Researcher: The target is the molybdopterin synthase sulfur carrier subunit from Actinomycetes: MTITVRYFAAAGRAAGTPEETCTIEPGSTLAQLIANLSDRNAELARVLGKCQFLINEMAATDTSIEISEGTTVDVLPPFAGG

The starting design is a 73-residue minibinder: MLERILRLFEKVLEELKKNVKTGEEGNEAGLKTFIYFLRLLSKYFGEEKQREILNSFIEQLQEVAAEVEKRKQ

Predicted complex (target, then binder):
Amino acid sequence: MTITVRYFAAAGRAAGTPEETCTIEPGSTLAQLIANLSDRNAELARVLGKCQFLINEMAATDTSIEISEGTTVDVLPPFAGG
Amino acid sequence: MLERILRLFEKVLEELKKNVKTGEEGNEAGLKTFIYFLRLLSKYFGEEKQREILNSFIEQLQEVAAEVEKRKQ
């Protein structure tokens, strides 16, 4: 299945792109997506550990939720440190 | 209309910068406002402009939050 990942601010700099399209296994969770992105890039992995995530413009505090076809995931570095 | 939206954005951003909190409370407040602007800006701006504005929002809040944290020390 195909999803879109958008990276904001420092997350985009770490990823090397503001946006990418990912092909992942059907039934994948947000946590699995984060793990896949982390495996590809050590700098991004470090930043992802601090990030907040949106799934289709909604905050995602539970990373075990499943991602659907055509989902947009927004990756946000923390606003106030932390 | 676009100019008025940008002015609203600047007013809200300046108010947040006056009352910036740190840690989880600051992250929660920033996230709620980010989602509000993400949805609002998507109605009126193309994706590149939306991203530019939202990135500026994040970076400005991060800068002020760091200053607030220093003053607490």
């Amino acid at each position: 299945m195909t999803i879109t990942v958008r990276y904001f601010a420092a997350a985009g700099r770490a990823a090397g792109t503001p946006e990418e399209t990912c092909t992942i296994e059907p039934g994948s969770t947000l946590a699995q997506l984060i793990a896949n992105l982390s495996d590809r890039n050590a700098e991004l992995a470090r930043v992802l550990g601090k990030c907040q995530f949106l799934i289709n413009e909604m905050a995602a505090t539970d990373t075990s939720i499943e991602i659907s076809e055509g989902t947009t995931v927004d990756v946000l570095p923390p606003f106030a440190g932390g | 209309m676009l100019e008025r939206i940008l002015r609203l954005f600047e007013k809200v951003l300046e108010e947040l910068k006056k009352n910036v909190k740190t840690g989880e409370e600051g992250n929660e407040a920033g996230l709620k406002t980010f989602i509000y602007f993400l949805r609002l800006l998507s109605k009126y701006f193309g994706e590149e402009k939306q991203r530019e504005i939202l990135n500026s929002f994040i970076e400005q809040l991060q800068e002020v939050a760091a200053e607030v944290e220093k003053r607490k020390q």

Where do they meet?

Modeller: The binder's second and third helices cover target strand residues Phe8, Leu54 and Leu76, along with the tail from Pro77 to Gly81. The target's charged Arg13, Glu19 and Glu57 border this patch. All structures and outcomes here are computed predictions, not measurements.

Researcher: Taking each step against the best design so far, is E59R likely to hurt the interaction?

Modeller: Yes, it is predicted to hurt badly. The binder's Glu59, in helix 3, forms a salt bridge with target Arg13. Arginine would put two positive charges together, which may explain why the variant has no reliable docked arrangement.

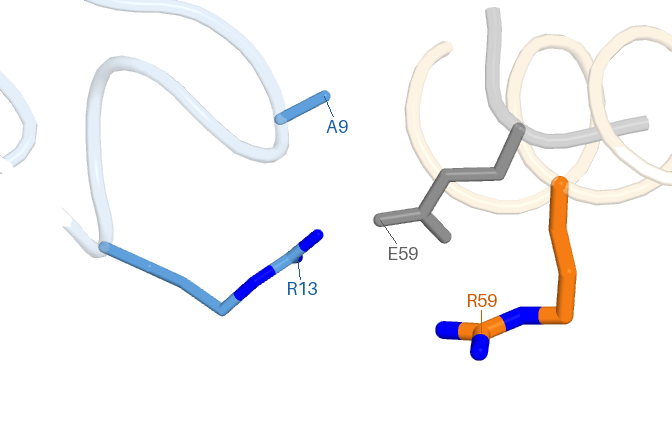
E59R is overlaid on the earlier pose, with the old side chain gray, the new one orange, and target Ala9 and Arg13 blue. Only one of the repeated predictions is pictured each time, with dashes for its possible hydrogen bonds; the text counts only contacts that most of the models share.

Researcher: Does the binder bind better with E59I?

Modeller: No, far worse in the prediction, again with no dependable placement. Isoleucine neither repels target Arg13 nor pairs with it, so losing the acidic partner seems damaging in itself.

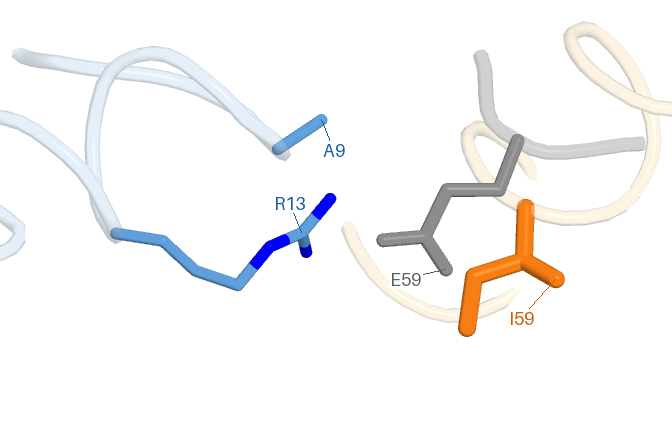
E59I is overlaid on the earlier pose near target Ala9 and Arg13.

Researcher: Does N27M enhance binding?

Modeller: No, predicted binding is about the same, so Asn27 stays. This helix 2 residue hydrogen-bonds to the target backbone at Phe79, Ala80 and Gly81. Methionine gives up those bonds and rests against target Gln52. Neighbouring contacts also shift, perhaps balancing the exchange.

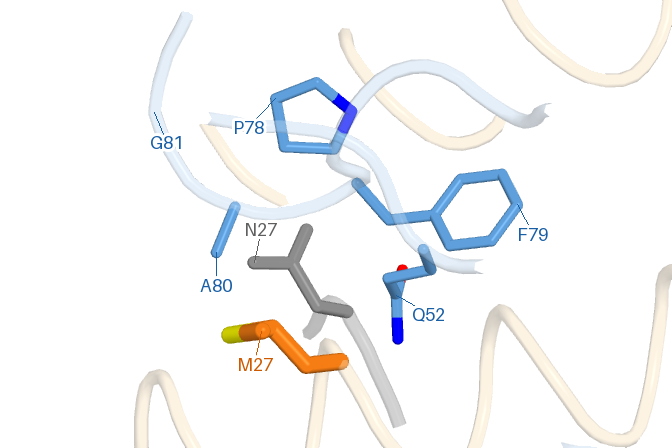
N27M is shown with target Gln52 and Pro78 through Gly81.

Researcher: Does I58K tighten or loosen the modelled complex?

Modeller: It loosens it greatly, leaving the binder's position uncertain. Ile58, in helix 3, nestles among target Phe8, Ala9, Pro77 and Phe79. Lysine probably pays heavily for bringing a charge out of water into these nonpolar surroundings.

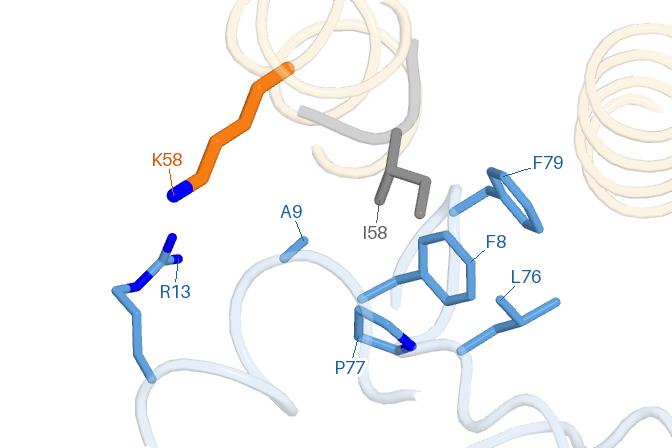
I58K is overlaid on the earlier pose among target Phe8, Ala9, Pro77 and Phe79.

Researcher: Gain, loss or no change from R51N?

Modeller: A large predicted loss, with no trustworthy bound structure. From helix 3, Arg51 lies against target Pro18, hydrogen-bonds to its backbone and pairs with Glu19. Asparagine may be too short to span that gap.

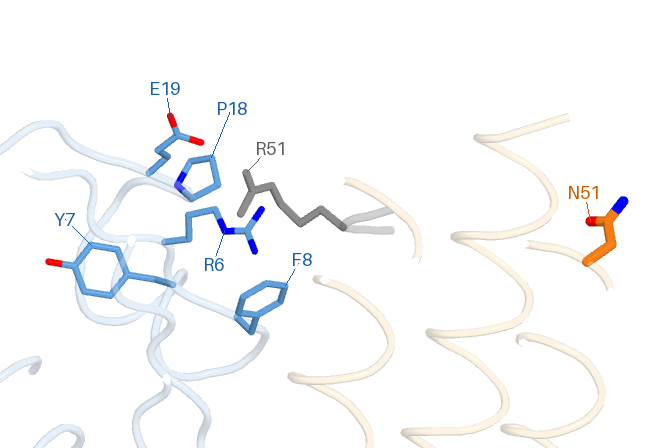
R51N is overlaid on the earlier pose near target Pro18 and Glu19.

Researcher: Is F57L likely to hurt the interaction?

Modeller: No, it is expected to stay about the same. Phe57, in helix 3, touches target Phe79, while leucine makes no lasting target contact. That aromatic contact looks dispensable, but the substitution brings no advantage and is not kept.

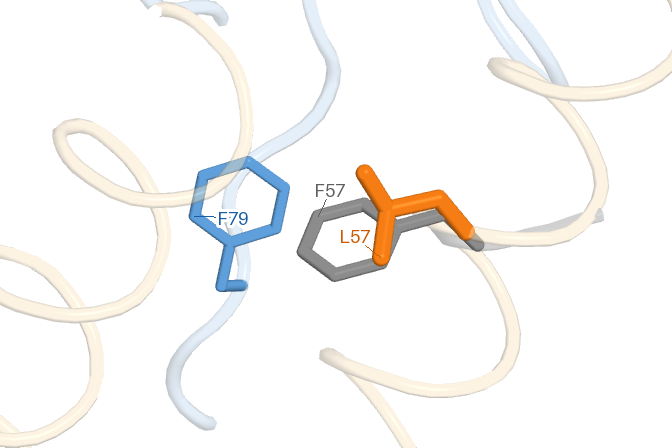
F57L is shown with target Phe79.

Researcher: Is binding better with R51Q?

Modeller: No, it is predicted to be far worse. Glutamine retains the contacts with target Pro18 and adds Phe8 and the Tyr7 backbone, but loses the Glu19 salt bridge. Binder Gly23 and Asn27 also lose hydrogen bonds to the tail, so the cause need not be charge.

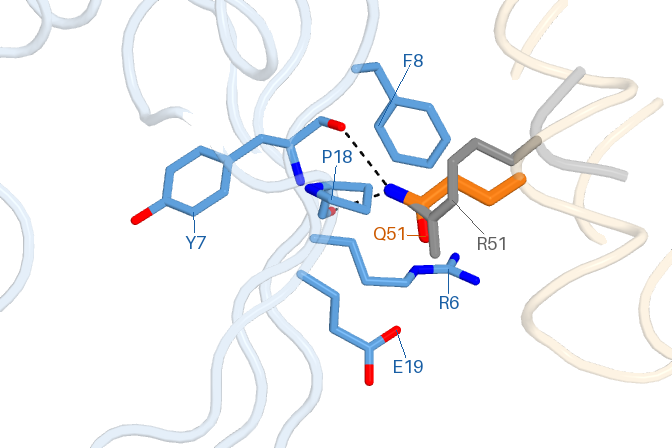
R51Q is shown with target Tyr7, Phe8, Pro18 and Glu19.

Researcher: Does G23P enhance binding?

Modeller: Yes, predicted binding improves, and Pro23 is carried forward. Gly23, in helix 2, makes a backbone hydrogen bond with target Ala80, which proline only grazes. Other contacts disappear too, so contacts do not explain the gain. Proline's ring restricts the backbone and might steady this part of the binder.

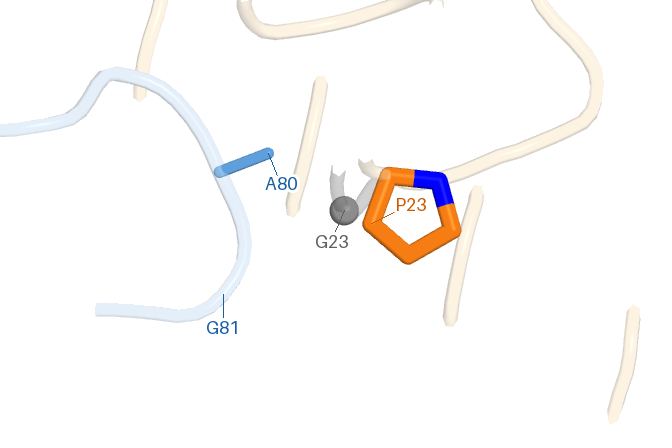
G23P is shown with target Ala80 and Gly81.

Researcher: Does L31Y tighten or loosen the modelled complex?

Modeller: It loosens it. Leu31, in helix 2, sits against target Leu54, Ala59 and Phe79. Tyrosine keeps Phe79 but trades the others for Gln52 and Leu76, while binder Phe34 loses touch with target Phe79. The larger ring plausibly disturbs a close hydrophobic fit.

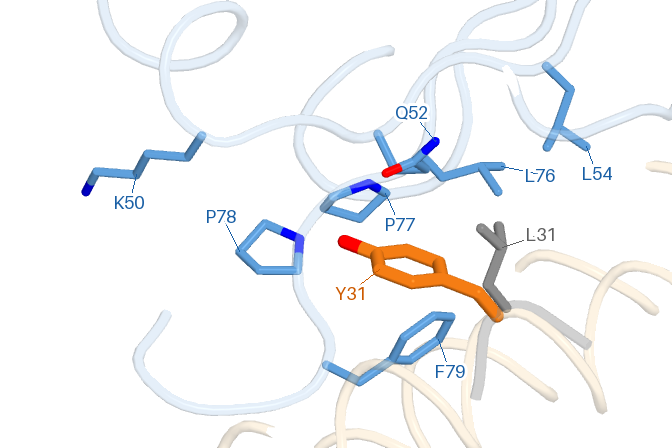
L31Y is shown with target Gln52, Leu54, Leu76 and Phe79.

Researcher: Gain, loss or no change from R51H?

Modeller: Essentially no predicted change, and Arg51 stays. Histidine lacks the salt bridge to target Glu19, yet leans on Phe8 and Pro18 and hydrogen-bonds to the Tyr7 and Pro18 backbones. The bridge therefore seems optional here. Glutamine makes the same contacts and fares far worse, so the difference might lie in histidine's ring or in the binder now carrying Pro23.

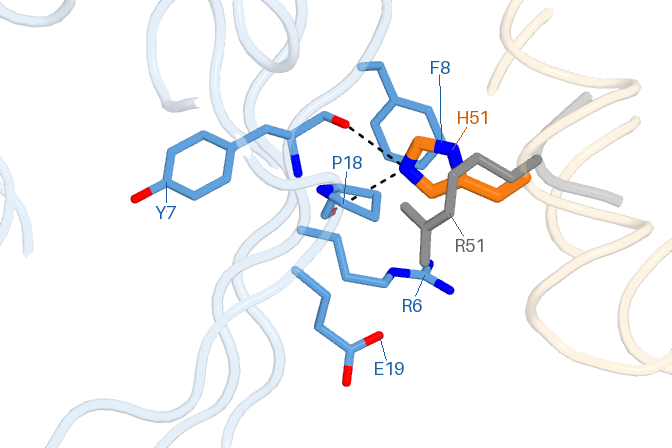
R51H is shown with target Tyr7, Phe8, Pro18 and Glu19.

Researcher: Is A65M likely to hurt the interaction?

Modeller: No, it is predicted to help, and Met65 joins Pro23 in the best design so far. Ala65, in helix 3, reaches only target Ala80, whereas methionine also reaches Phe79. Its long, flexible side chain probably shields more of the tail's nonpolar surface from water.

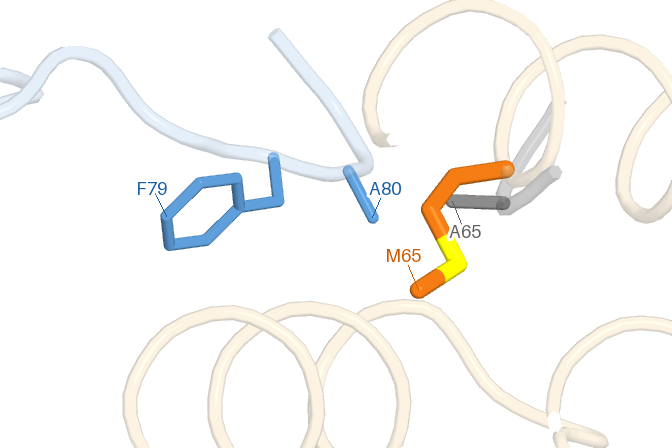
A65M is shown with target Phe79 and Ala80.

Researcher: Does this updated binder bind better with N27M?

Modeller: No, this time predicted binding is worse. Methionine touches target Gln52, Pro78, Phe79 and Ala80, but cannot replace asparagine's hydrogen bonds to the tail backbone. Binder Gln62 also stops packing against target Phe79. A substitution tolerated in one design can apparently become costly once nearby residues change.

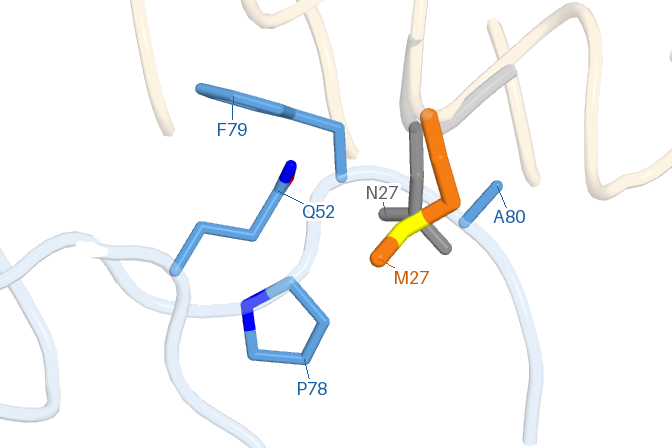
N27M is shown with target Gln52, Pro78, Phe79 and Ala80.

Researcher: Does L31W enhance binding?

Modeller: No, it sharply reduces predicted binding. Tryptophan meets target Gln52 and Ala59 but gives up leucine's contact with Leu54. Tyrosine loses that same contact, suggesting that bulky rings cannot settle where leucine fits.

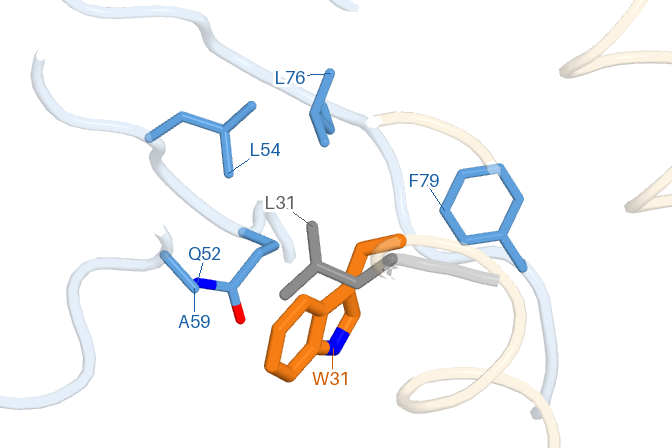
L31W is shown with target Gln52, Leu54 and Ala59.

Researcher: Does K72N tighten or loosen the modelled complex?

Modeller: It tightens it, and Asn72 is kept. This position lies near the end of helix 3, where neither lysine nor asparagine holds a consistent contact with the target. The contacts leave this gain unexplained.

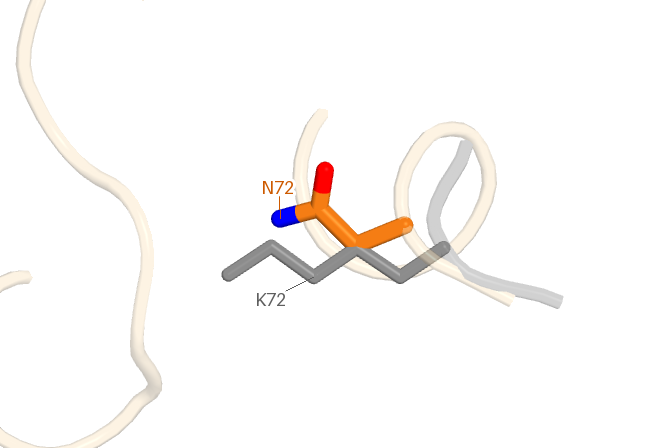
K72N is shown with no target residue close enough to draw.

Researcher: Gain, loss or no change from E69W?

Modeller: A predicted loss. In the best design so far, Glu69 on helix 3 hydrogen-bonds to the backbone of target Gly81. Tryptophan merely brushes that glycine, which presumably offers a large ring too little surface to repay the lost bond.

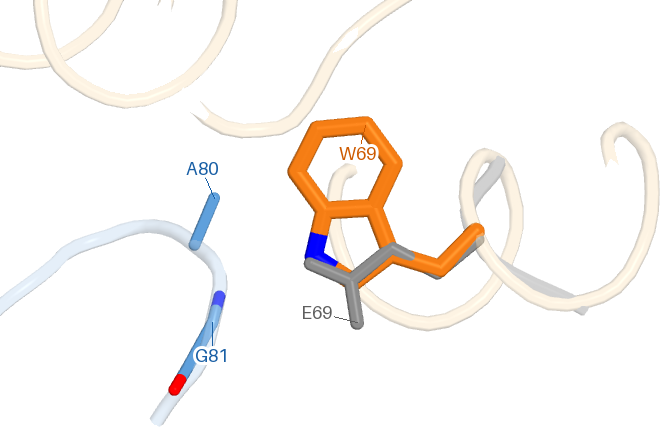
E69W is shown with target Ala80 and Gly81.

Researcher: Is N27L likely to hurt the interaction?

Modeller: Yes, the predicted damage is large. Leucine touches target Gln52 and abandons the backbone bonds to Phe79 and Ala80. Packing is also lost between binder Leu31 and target Leu54, and between binder Gln62 and target Phe79. A branched, nonpolar side chain here seems to unsettle its neighbours as well.

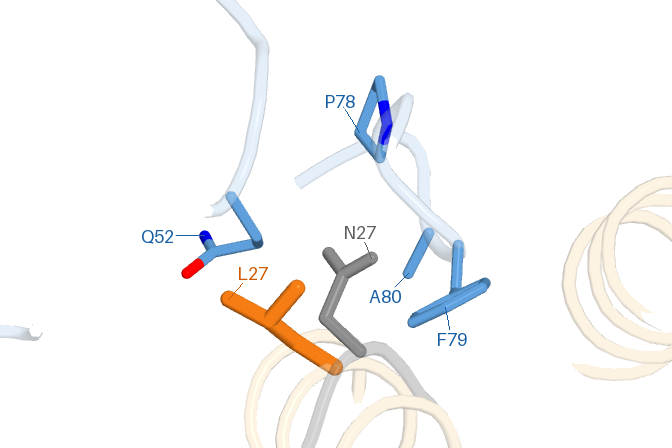
N27L is shown with target Gln52, Pro78, Phe79 and Ala80.

Researcher: Which design ranks highest overall?

Modeller: The one carrying G23P, A65M and K72N, predicted to bind far better than the start: MLERILRLFEKVLEELKKNVKTPEEGNEAGLKTFIYFLRLLSKYFGEEKQREILNSFIEQLQEVMAEVEKRNQ

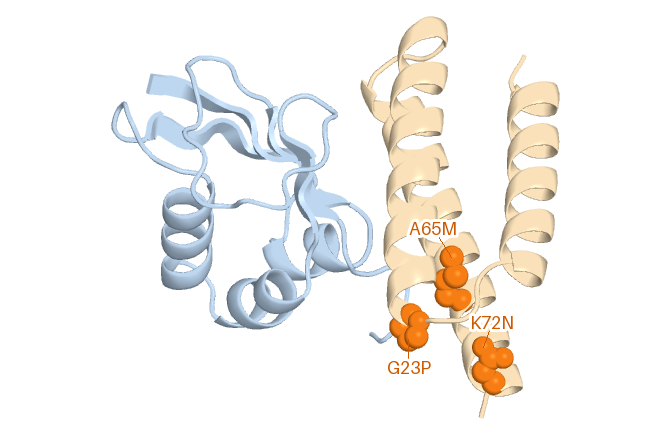
The final complex has the target in pale blue and the binder in pale orange, with side chains that differ from the start as orange spheres.

Researcher: What does this target want from a binder?

Modeller: The predictions favor a closely fitted nonpolar centre, with binder Leu31 against target Leu54 and binder Ile58 between target Phe8 and Phe79. Binder Phe34 shares that surface, though no step tests it. Methionine at binder position 65 extends the packing along the tail.

Around that centre, they favor specific polar partners: an acid at binder position 59 for target Arg13, and binder Asn27 and Glu69 for the tail backbone. Position 51 suits arginine or, at least alongside Pro23, histidine against target Pro18. Binder Pro23 and Asn72 are favored despite little or no direct contact.

They disfavor a positive charge at binder position 58, arginine or isoleucine at 59, large rings at 31 or 69, asparagine or glutamine at 51, and, in the improved designs, nonpolar replacements for Asn27.